Editing a minibinder against a peptidyl-prolyl cis-trans isomerase

The target is a peptidyl-prolyl cis-trans isomerase, and the binder is a 78-residue minibinder.

Target sequence: MAMTTTASGLQYEDTTPGNGEEAKAGQNVSVHYTGWLYNDGVQGAKFDSSRDRNSPFDFSLGAGMVIKGWDEGVQGMKIGGHRTLVIPANLGYGARGAGGVIPPNATLKFDVELIKIGR

Starting binder: MSEYEEAIKKVREIWEEYKDLLPDSYEEFKRLLELAKSDPEAYKELVAFFGMHFQPLLDEAPEFSDEELLKIFVKVLQ

Every structure and every effect described here was computed by a structure prediction model, the effects from its interface score, and none has been tested by experiment.

1. The first mutant joined E45Q in helix 3 of the binder to P56T in helix 4. The pair was neutral in the calculation, so the start remained the running best. E45 had formed a salt bridge with the target's R53 while sitting near the like-charged D48. Q45 kept a hydrogen bond to R53 and added one to the target's D52, whereas T56 lost P56's contact with M65. Glutamine can still hydrogen-bond without a charge, which may be why little changed.

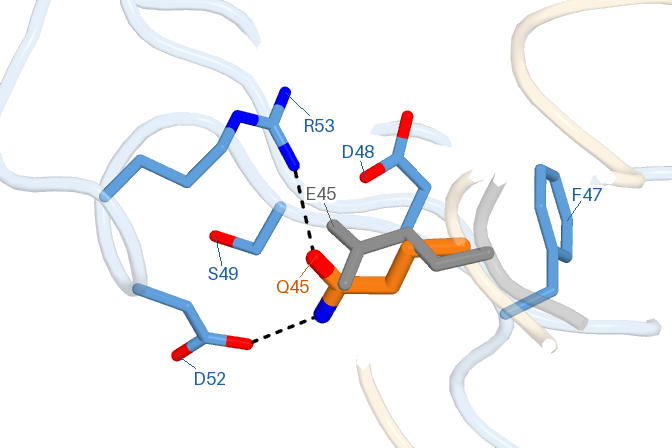
E45Q in the first mutant, with the old side chain in gray, the new one in orange and the target's residues, including D48, D52 and R53, in blue. Throughout, dashed lines are the polar contacts of just the one model drawn; the text follows the consensus of the predictions, so the two can differ.

2. Next came R31I in helix 2 with G51Y in helix 3. The calculation disfavored this mutant, and the running best stayed put. R31 had hydrogen-bonded to the target's S55, a bond isoleucine's side chain cannot make. G51 lay at the edge of the target's I67 and Y93, where tyrosine is far bulkier. Either change could have hurt, and the model no longer placed the binder with confidence, so the new contacts cannot be read.

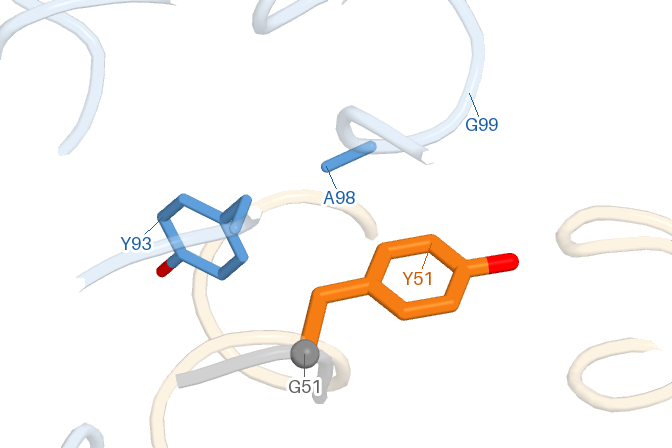
G51Y, shown with the target's Y93, A98 and G99.

3. The third mutant combined L21K in helix 1 with E67R in helix 5. It was favored by the calculation and became the running best, carrying both substitutions forward. K21 still rested against the target's M65, as L21 had. E67 had only grazed G99, while the side chain of R67 packed there and hydrogen-bonded to the G99 backbone. That longer reach may have helped, but the pair was not separated, and R31 lost its hydrogen bond to S55.

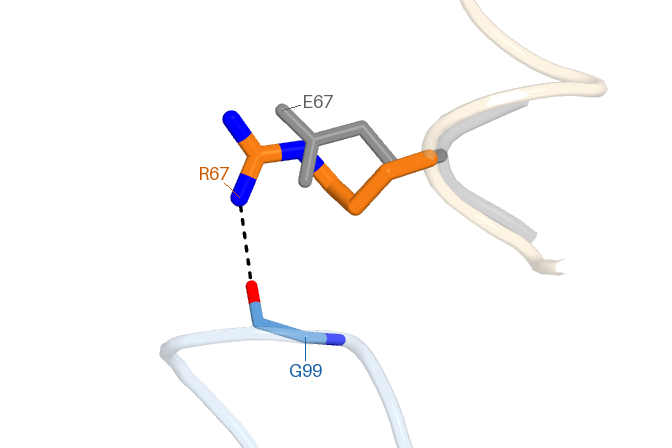
E67R, shown with the target's G99.

4. D24S in helix 2 was then paired with Q55A in helix 4. This combination was disfavored, so neither substitution was kept. S24 looked reasonable by itself: it left behind D24's like-charge closeness to the target's D58 and hydrogen-bonded to the D58 backbone. A55, however, lost the backbone pairing with M65 and the packing against M65, V66 and I67 that Q55 had supplied. The whole binder also shifted, so the cost cannot be pinned on one residue.

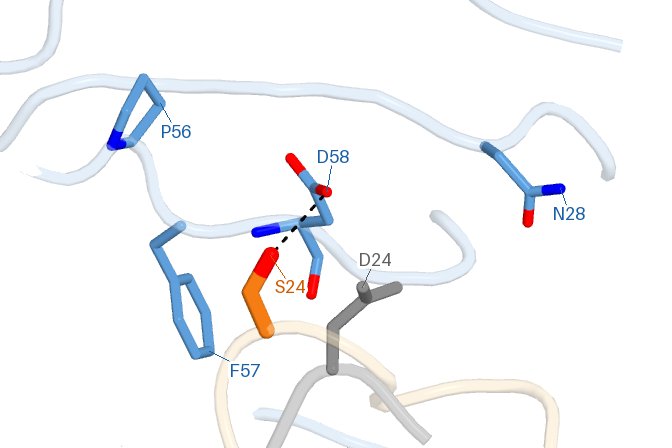
D24S, shown with the target's N28, P56, F57 and D58.

5. The fifth mutant carried E28Q in helix 2 and M52E in helix 3. It was strongly disfavored, and the running best was unchanged. M52 had been buried among the target's Y33, I67, W70, Y93 and F110, and E28 had formed a salt bridge with R53. Placing a negative charge in such a greasy, aromatic pocket is a likely reason for the loss, though E28Q came along too and no confident pose of the mutant emerged.

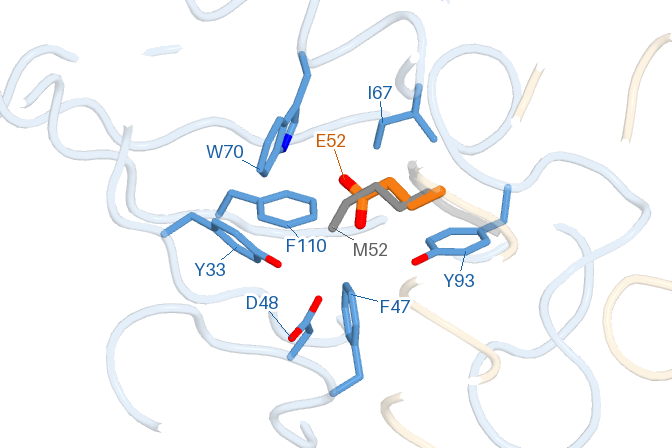
M52E laid onto the earlier design's pose, with the target's Y33, I67, W70, Y93 and F110 among the residues drawn.

6. R31F in helix 2 was tried with A48N in helix 3. The calculation strongly disfavored the pair, which was dropped. R31 by now only brushed the target's S55. A48 was more engaged, packing on F47 while its backbone hydrogen-bonded to Y93. Asparagine is larger and more polar than alanine, which may not suit that close fit, but the binder's placement was too uncertain to show what replaced the old contacts.

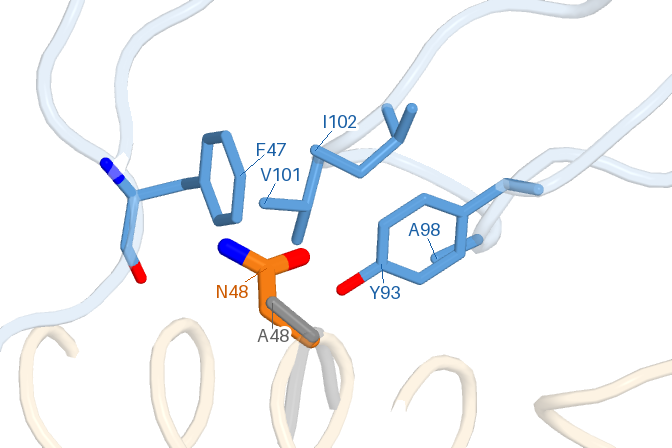
A48N laid onto the earlier design's pose, with the target's F47, Y93, A98, V101 and I102.

7. L22Y, in the loop after helix 1, was joined to A48V in helix 3. This mutant too was strongly disfavored, leaving the running best in place. L22 had packed on the target's M65, and A48 on F47. Both replacements are bulkier than the originals, so crowding is a possible cause. With no trustworthy pose, the share owed to each remains open.

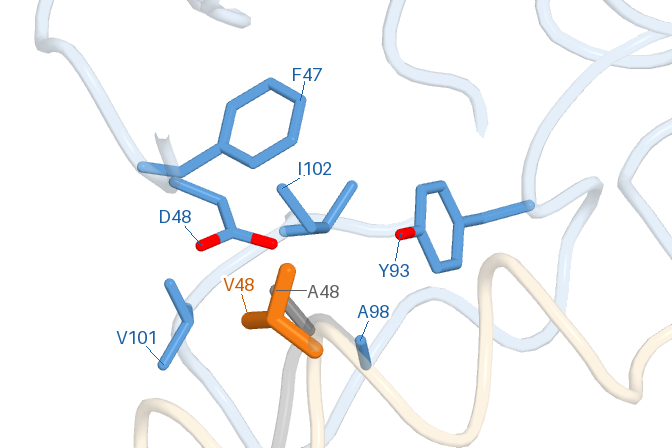
A48V, shown with the target's F47, D48, Y93, A98, V101 and I102.

8. H53I at helix 3 and P56I at helix 4 came together. The result was strongly disfavored, and both were discarded. H53 had hydrogen-bonded to the target's Y33 and packed against F57 and W70; P56 had rested on M65. Isoleucine can pack but its side chain cannot form the bond to Y33, which may explain part of the loss. The mutant's own pose was not reliable enough to check.

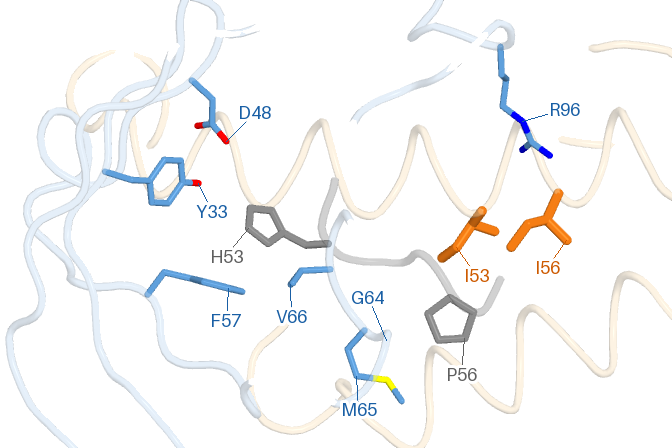
H53I and P56I laid onto the earlier design's pose, with the target's Y33, F57, M65 and R96 among the residues drawn.

9. The ninth mutant placed L22F in the loop beside E28Q in helix 2. It was disfavored, so the running best held. F22 actually touched more of the target, reaching N28, D58 and F59 as well as M65. Meanwhile Q28 gave up the salt bridge with R53 and the packing on R53 and F57, resting on S55 instead, and K21 lost M65. Losing the ion pair and the contact with F57 may have outweighed what phenylalanine added.

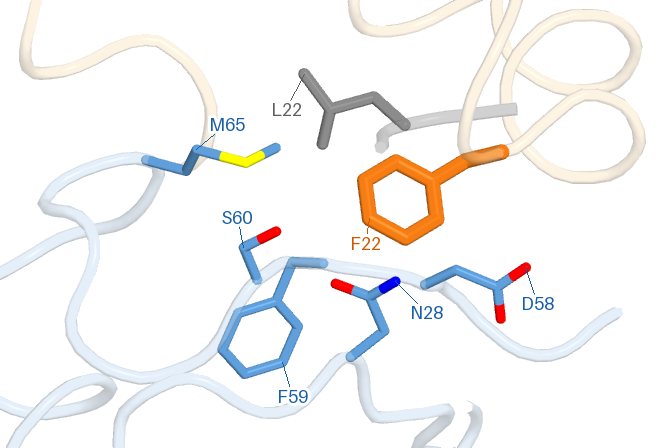
L22F, with the old binder laid onto the new pose and the target's N28, D58, F59, S60 and M65 drawn.

10. R31F returned, this time with R67L in helix 5. The mutant was neutral, and the running best did not change. F31 packed on the target's R53, where R31 had only brushed S55. L67 still packed on G99 but lost R67's hydrogen bond to its backbone. The gain and the loss may have offset each other. Since R31F was tolerated here, A48N looks the likelier culprit in the sixth mutant.

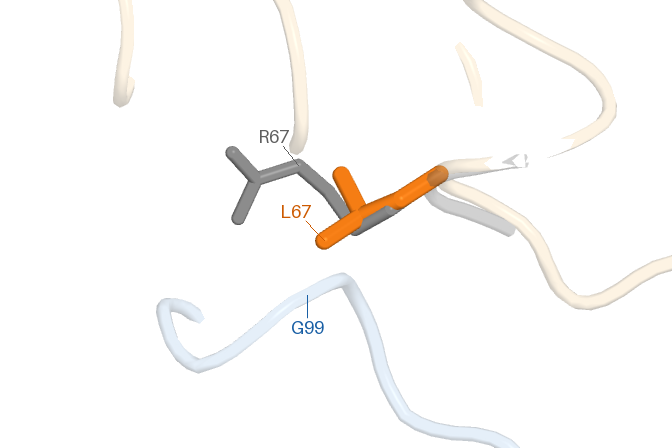
R67L, shown with the target's G99.

11. E28I in helix 2 was then combined with R67L in helix 5. This pair was strongly favored by the calculation and became the running best, so I28 and L67 were carried forward beside K21. I28 gave up the salt bridge with the target's R53 yet kept packing on R53 and F57. A nonpolar side chain probably suits the aromatic F57 better. R67L had been neutral with R31F, which points toward E28I, although E28I was never tried alone.

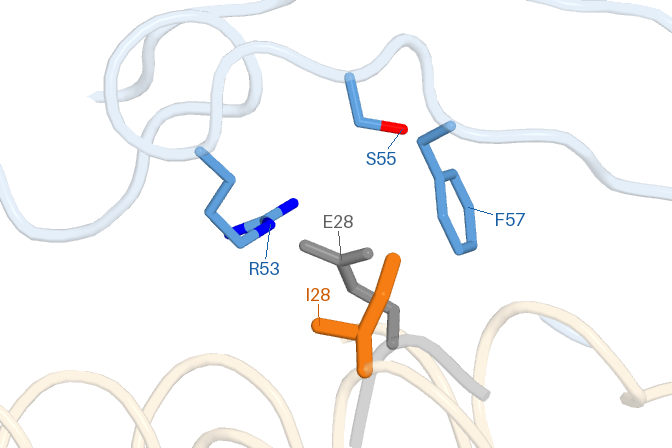
E28I, shown with the target's R53, S55 and F57.

12. E45R in helix 3 was paired with Q55A in helix 4. The calculation strongly disfavored it, and neither was retained. E45 had held a salt bridge with the target's R53; arginine there sets positive charge near positive charge, a plausible source of trouble. Q55A also threatened the contacts with M65, V66 and I67. The pose was not confident, so the two effects cannot be told apart.

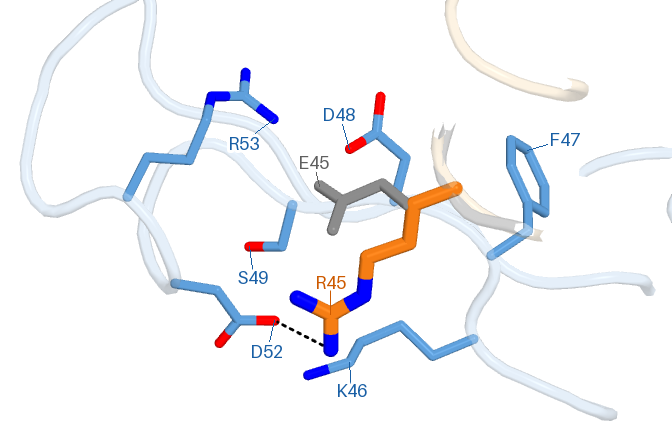
E45R, shown with the target's K46, F47, D48, S49, D52 and R53.

13. The next mutant held L58V in helix 4 and D66L in helix 5. It was favored and became the running best, with both substitutions kept. V58 preserved the backbone hydrogen bond to the target's R96 but not L58's packing there. L66 lost D66's contact with R96 and its hydrogen bond to the G99 backbone, keeping only the packing on A98. Leucine may simply suit nonpolar A98 better, but the contacts alone do not account for the gain.

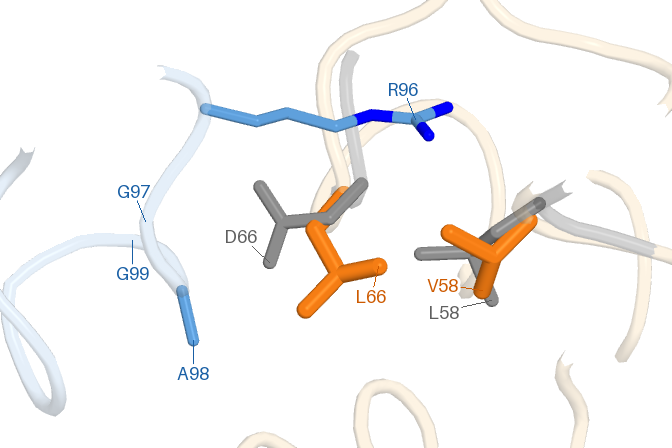
D66L and L58V, shown with the target's R96, G97, A98 and G99.

14. P23S in helix 2 was tested with A48V in helix 3. It was disfavored, so the running best stood. Position 23 had no steady contact with the target before or after. V48 kept the backbone hydrogen bond to Y93 and the packing on F47, and added V101 and I102. Elsewhere, V47 lost V101 and D24 lost its bond to the D58 backbone. Valine's extra bulk may have pushed neighbors out of place.

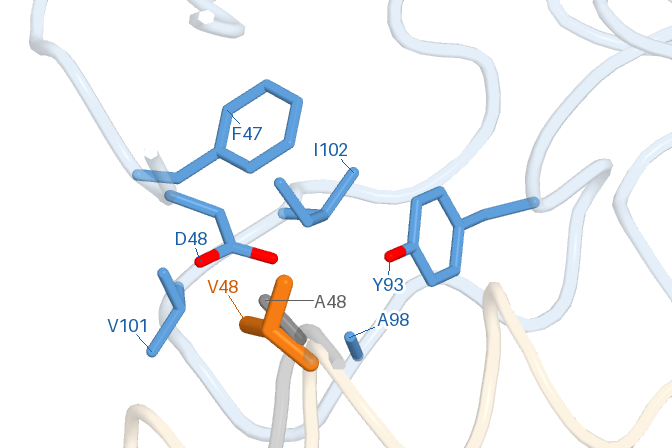
A48V in the mutant with P23S, shown with the target's F47, Y93, V101 and I102 among the residues drawn.

15. A48V came back with A61L, in the loop before helix 5. The calculation disfavored this version as well, and nothing was carried forward. V48 again gained V101, and L61 kept the backbone hydrogen bond to the target's R96. But V47 let go of A98 and V101, and E45 no longer packed on D48. The same crowding around position 48 would fit.

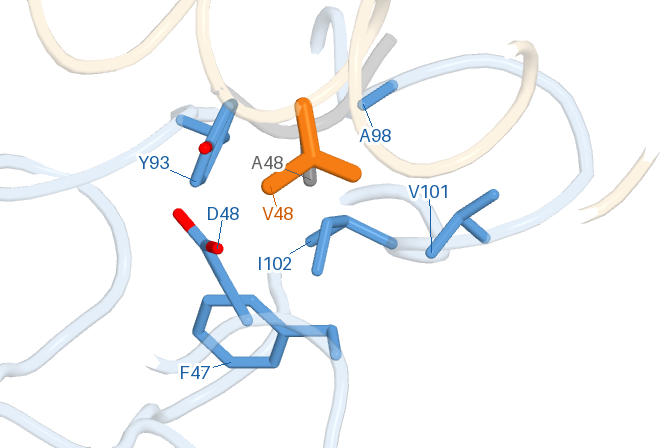
A48V in the mutant with A61L, shown with the target's F47, D48, Y93, A98 and V101 among the residues drawn.

16. A61L was next joined to F73L in helix 5. The pair was strongly disfavored, and the running best was kept. L61 retained its backbone hydrogen bond to R96, and position 73 never had a steady contact with the target. The one visible loss was L67's packing on G99, which seems too small to explain the result. F73 may matter to the binder's own fold, but that is a guess.

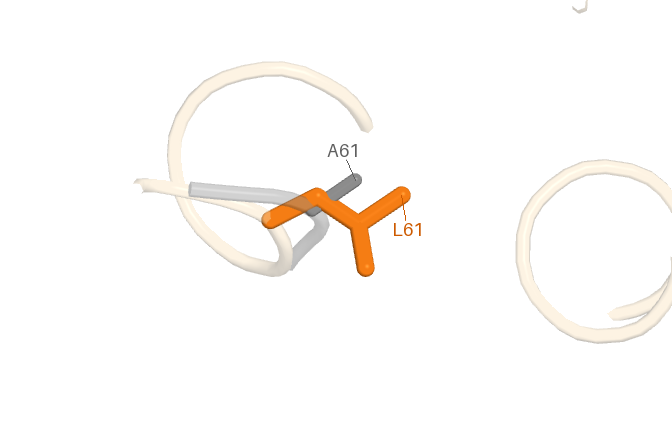
A61L, with no target residue close enough to be drawn.

17. The seventeenth mutant set A48V beside L57I in helix 4. It was disfavored, leaving the running best as it was. Position 57 had no steady contact with the target in either form. V48 once more gained V101 while V47 lost it, and the backbone hydrogen bonds from A61 and F64 to R96 disappeared. Added bulk at 48 remains a reasonable explanation, with L57I's part unknown.

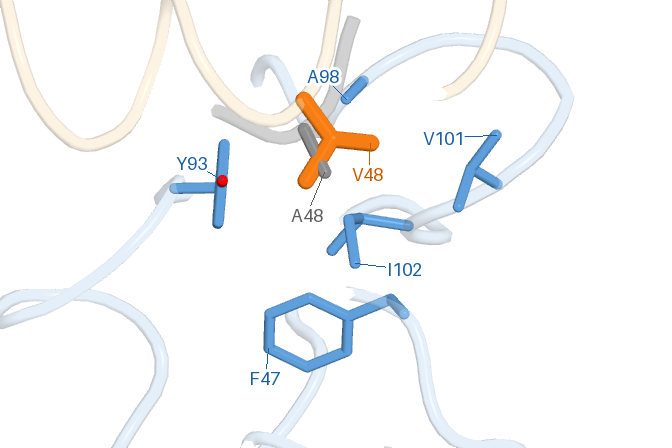
A48V in the mutant with L57I, shown with the target's F47, Y93, A98, V101 and I102.

18. R31E in helix 2 accompanied A48V in helix 3. This mutant was disfavored, and both substitutions were set aside. E31 made no steady contact, much as R31 had barely made one. V48 reached V101 and I102, but V47 lost V101, E45 lost its packing on D48, and L67 lost G99. New contacts at position 48 again came with losses around it, consistent with a side chain too large for the spot.

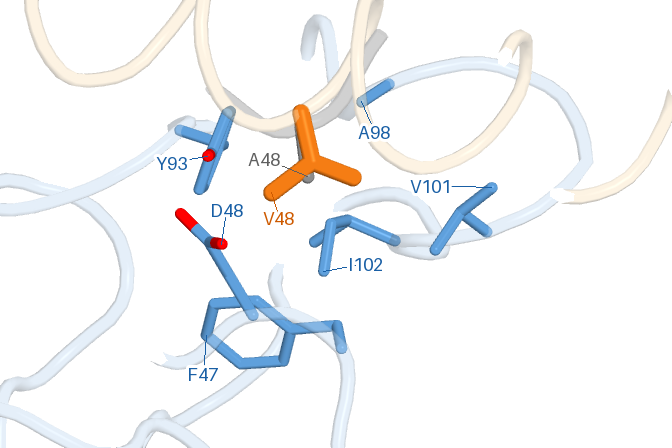
A48V in the mutant with R31E, shown with the target's F47, D48, Y93, V101 and I102 among the residues drawn.

19. The last mutant combined A48K in helix 3 with Q55R in helix 4. It was strongly disfavored, so the running best stood. R55 kept all of Q55's contacts with M65, V66 and I67. K48 even added a hydrogen bond to the F47 backbone and packed on V101 and I102, yet E45 lost its salt bridge with R53 and F49 lost its packing there. Lysine's length and charge may have disturbed these neighbors, though Q55R was not tested separately.

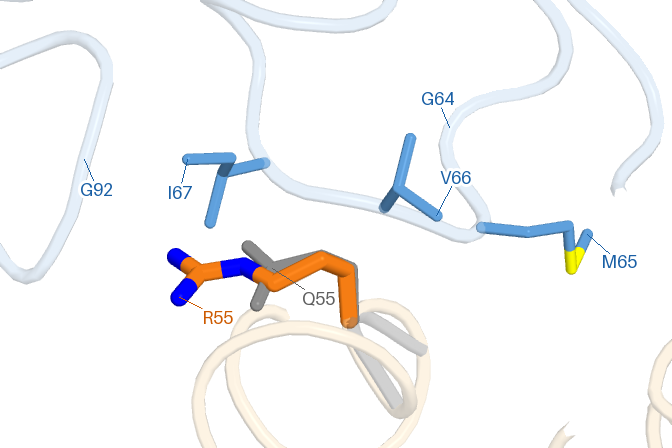
Q55R, shown with the target's G64, M65, V66, I67 and G92.

The overall best was therefore the thirteenth mutant, which carries L21K, E28I, L58V, D66L and E67L relative to the start. The calculation strongly favored it over the starting design.

Final binder: MSEYEEAIKKVREIWEEYKDKLPDSYEIFKRLLELAKSDPEAYKELVAFFGMHFQPLVDEAPEFSLLELLKIFVKVLQ

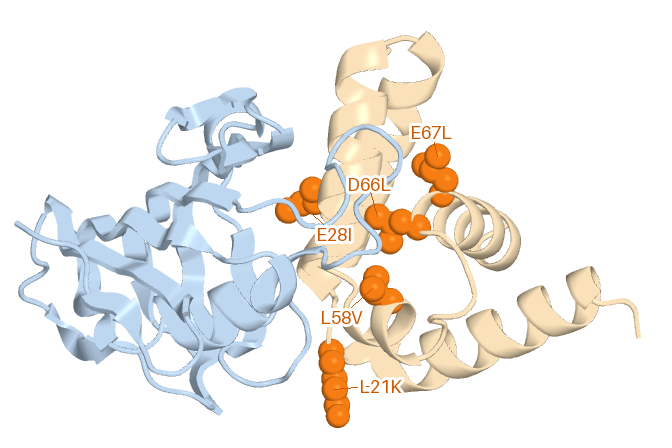
The whole final complex, with the target in pale blue, the binder in pale orange and the side chains that differ from the start as orange spheres.

What this target wants from a binder

The predictions favor a binder whose helix 3 carries the center of the interface. At position 52 they favor a nonpolar side chain such as methionine, filling the pocket of Y33, I67, W70, Y93 and F110; the mutant that put a charge there fared very badly. Position 48 wants to stay small. Valine, asparagine and lysine were all disfavored, in every pairing tried, even when they touched more of the target. More contact is not automatically a better predicted interface.

Next to the target's R53, position 45 should be able to pair with it: glutamate served, glutamine was tolerated alongside P56T, and arginine appeared only in a failing pair. Position 28, facing R53 and F57, seems to prefer a nonpolar side chain. Isoleucine came with the largest gain, while both mutants with glutamine were disfavored. At position 53, histidine can bond to Y33 and pack on F57 and W70, so it is worth keeping, though its one replacement was tested with another change.

Around M65, leucine at 22, glutamine at 55 and proline at 56 make a sensible default. Substitutions at 22 and 55 appeared only in disfavored pairs, while P56T was tolerated in a neutral one. Lysine at 21 is compatible with this patch. Near A98 and G99, leucines at 66 and 67 belong to the best design, but neither was isolated. Position 31 looks forgiving, since phenylalanine there was neutral in one pairing.

What to avoid, on these predictions, is charge in the aromatic pocket, bulk at position 48 and positive charge beside R53.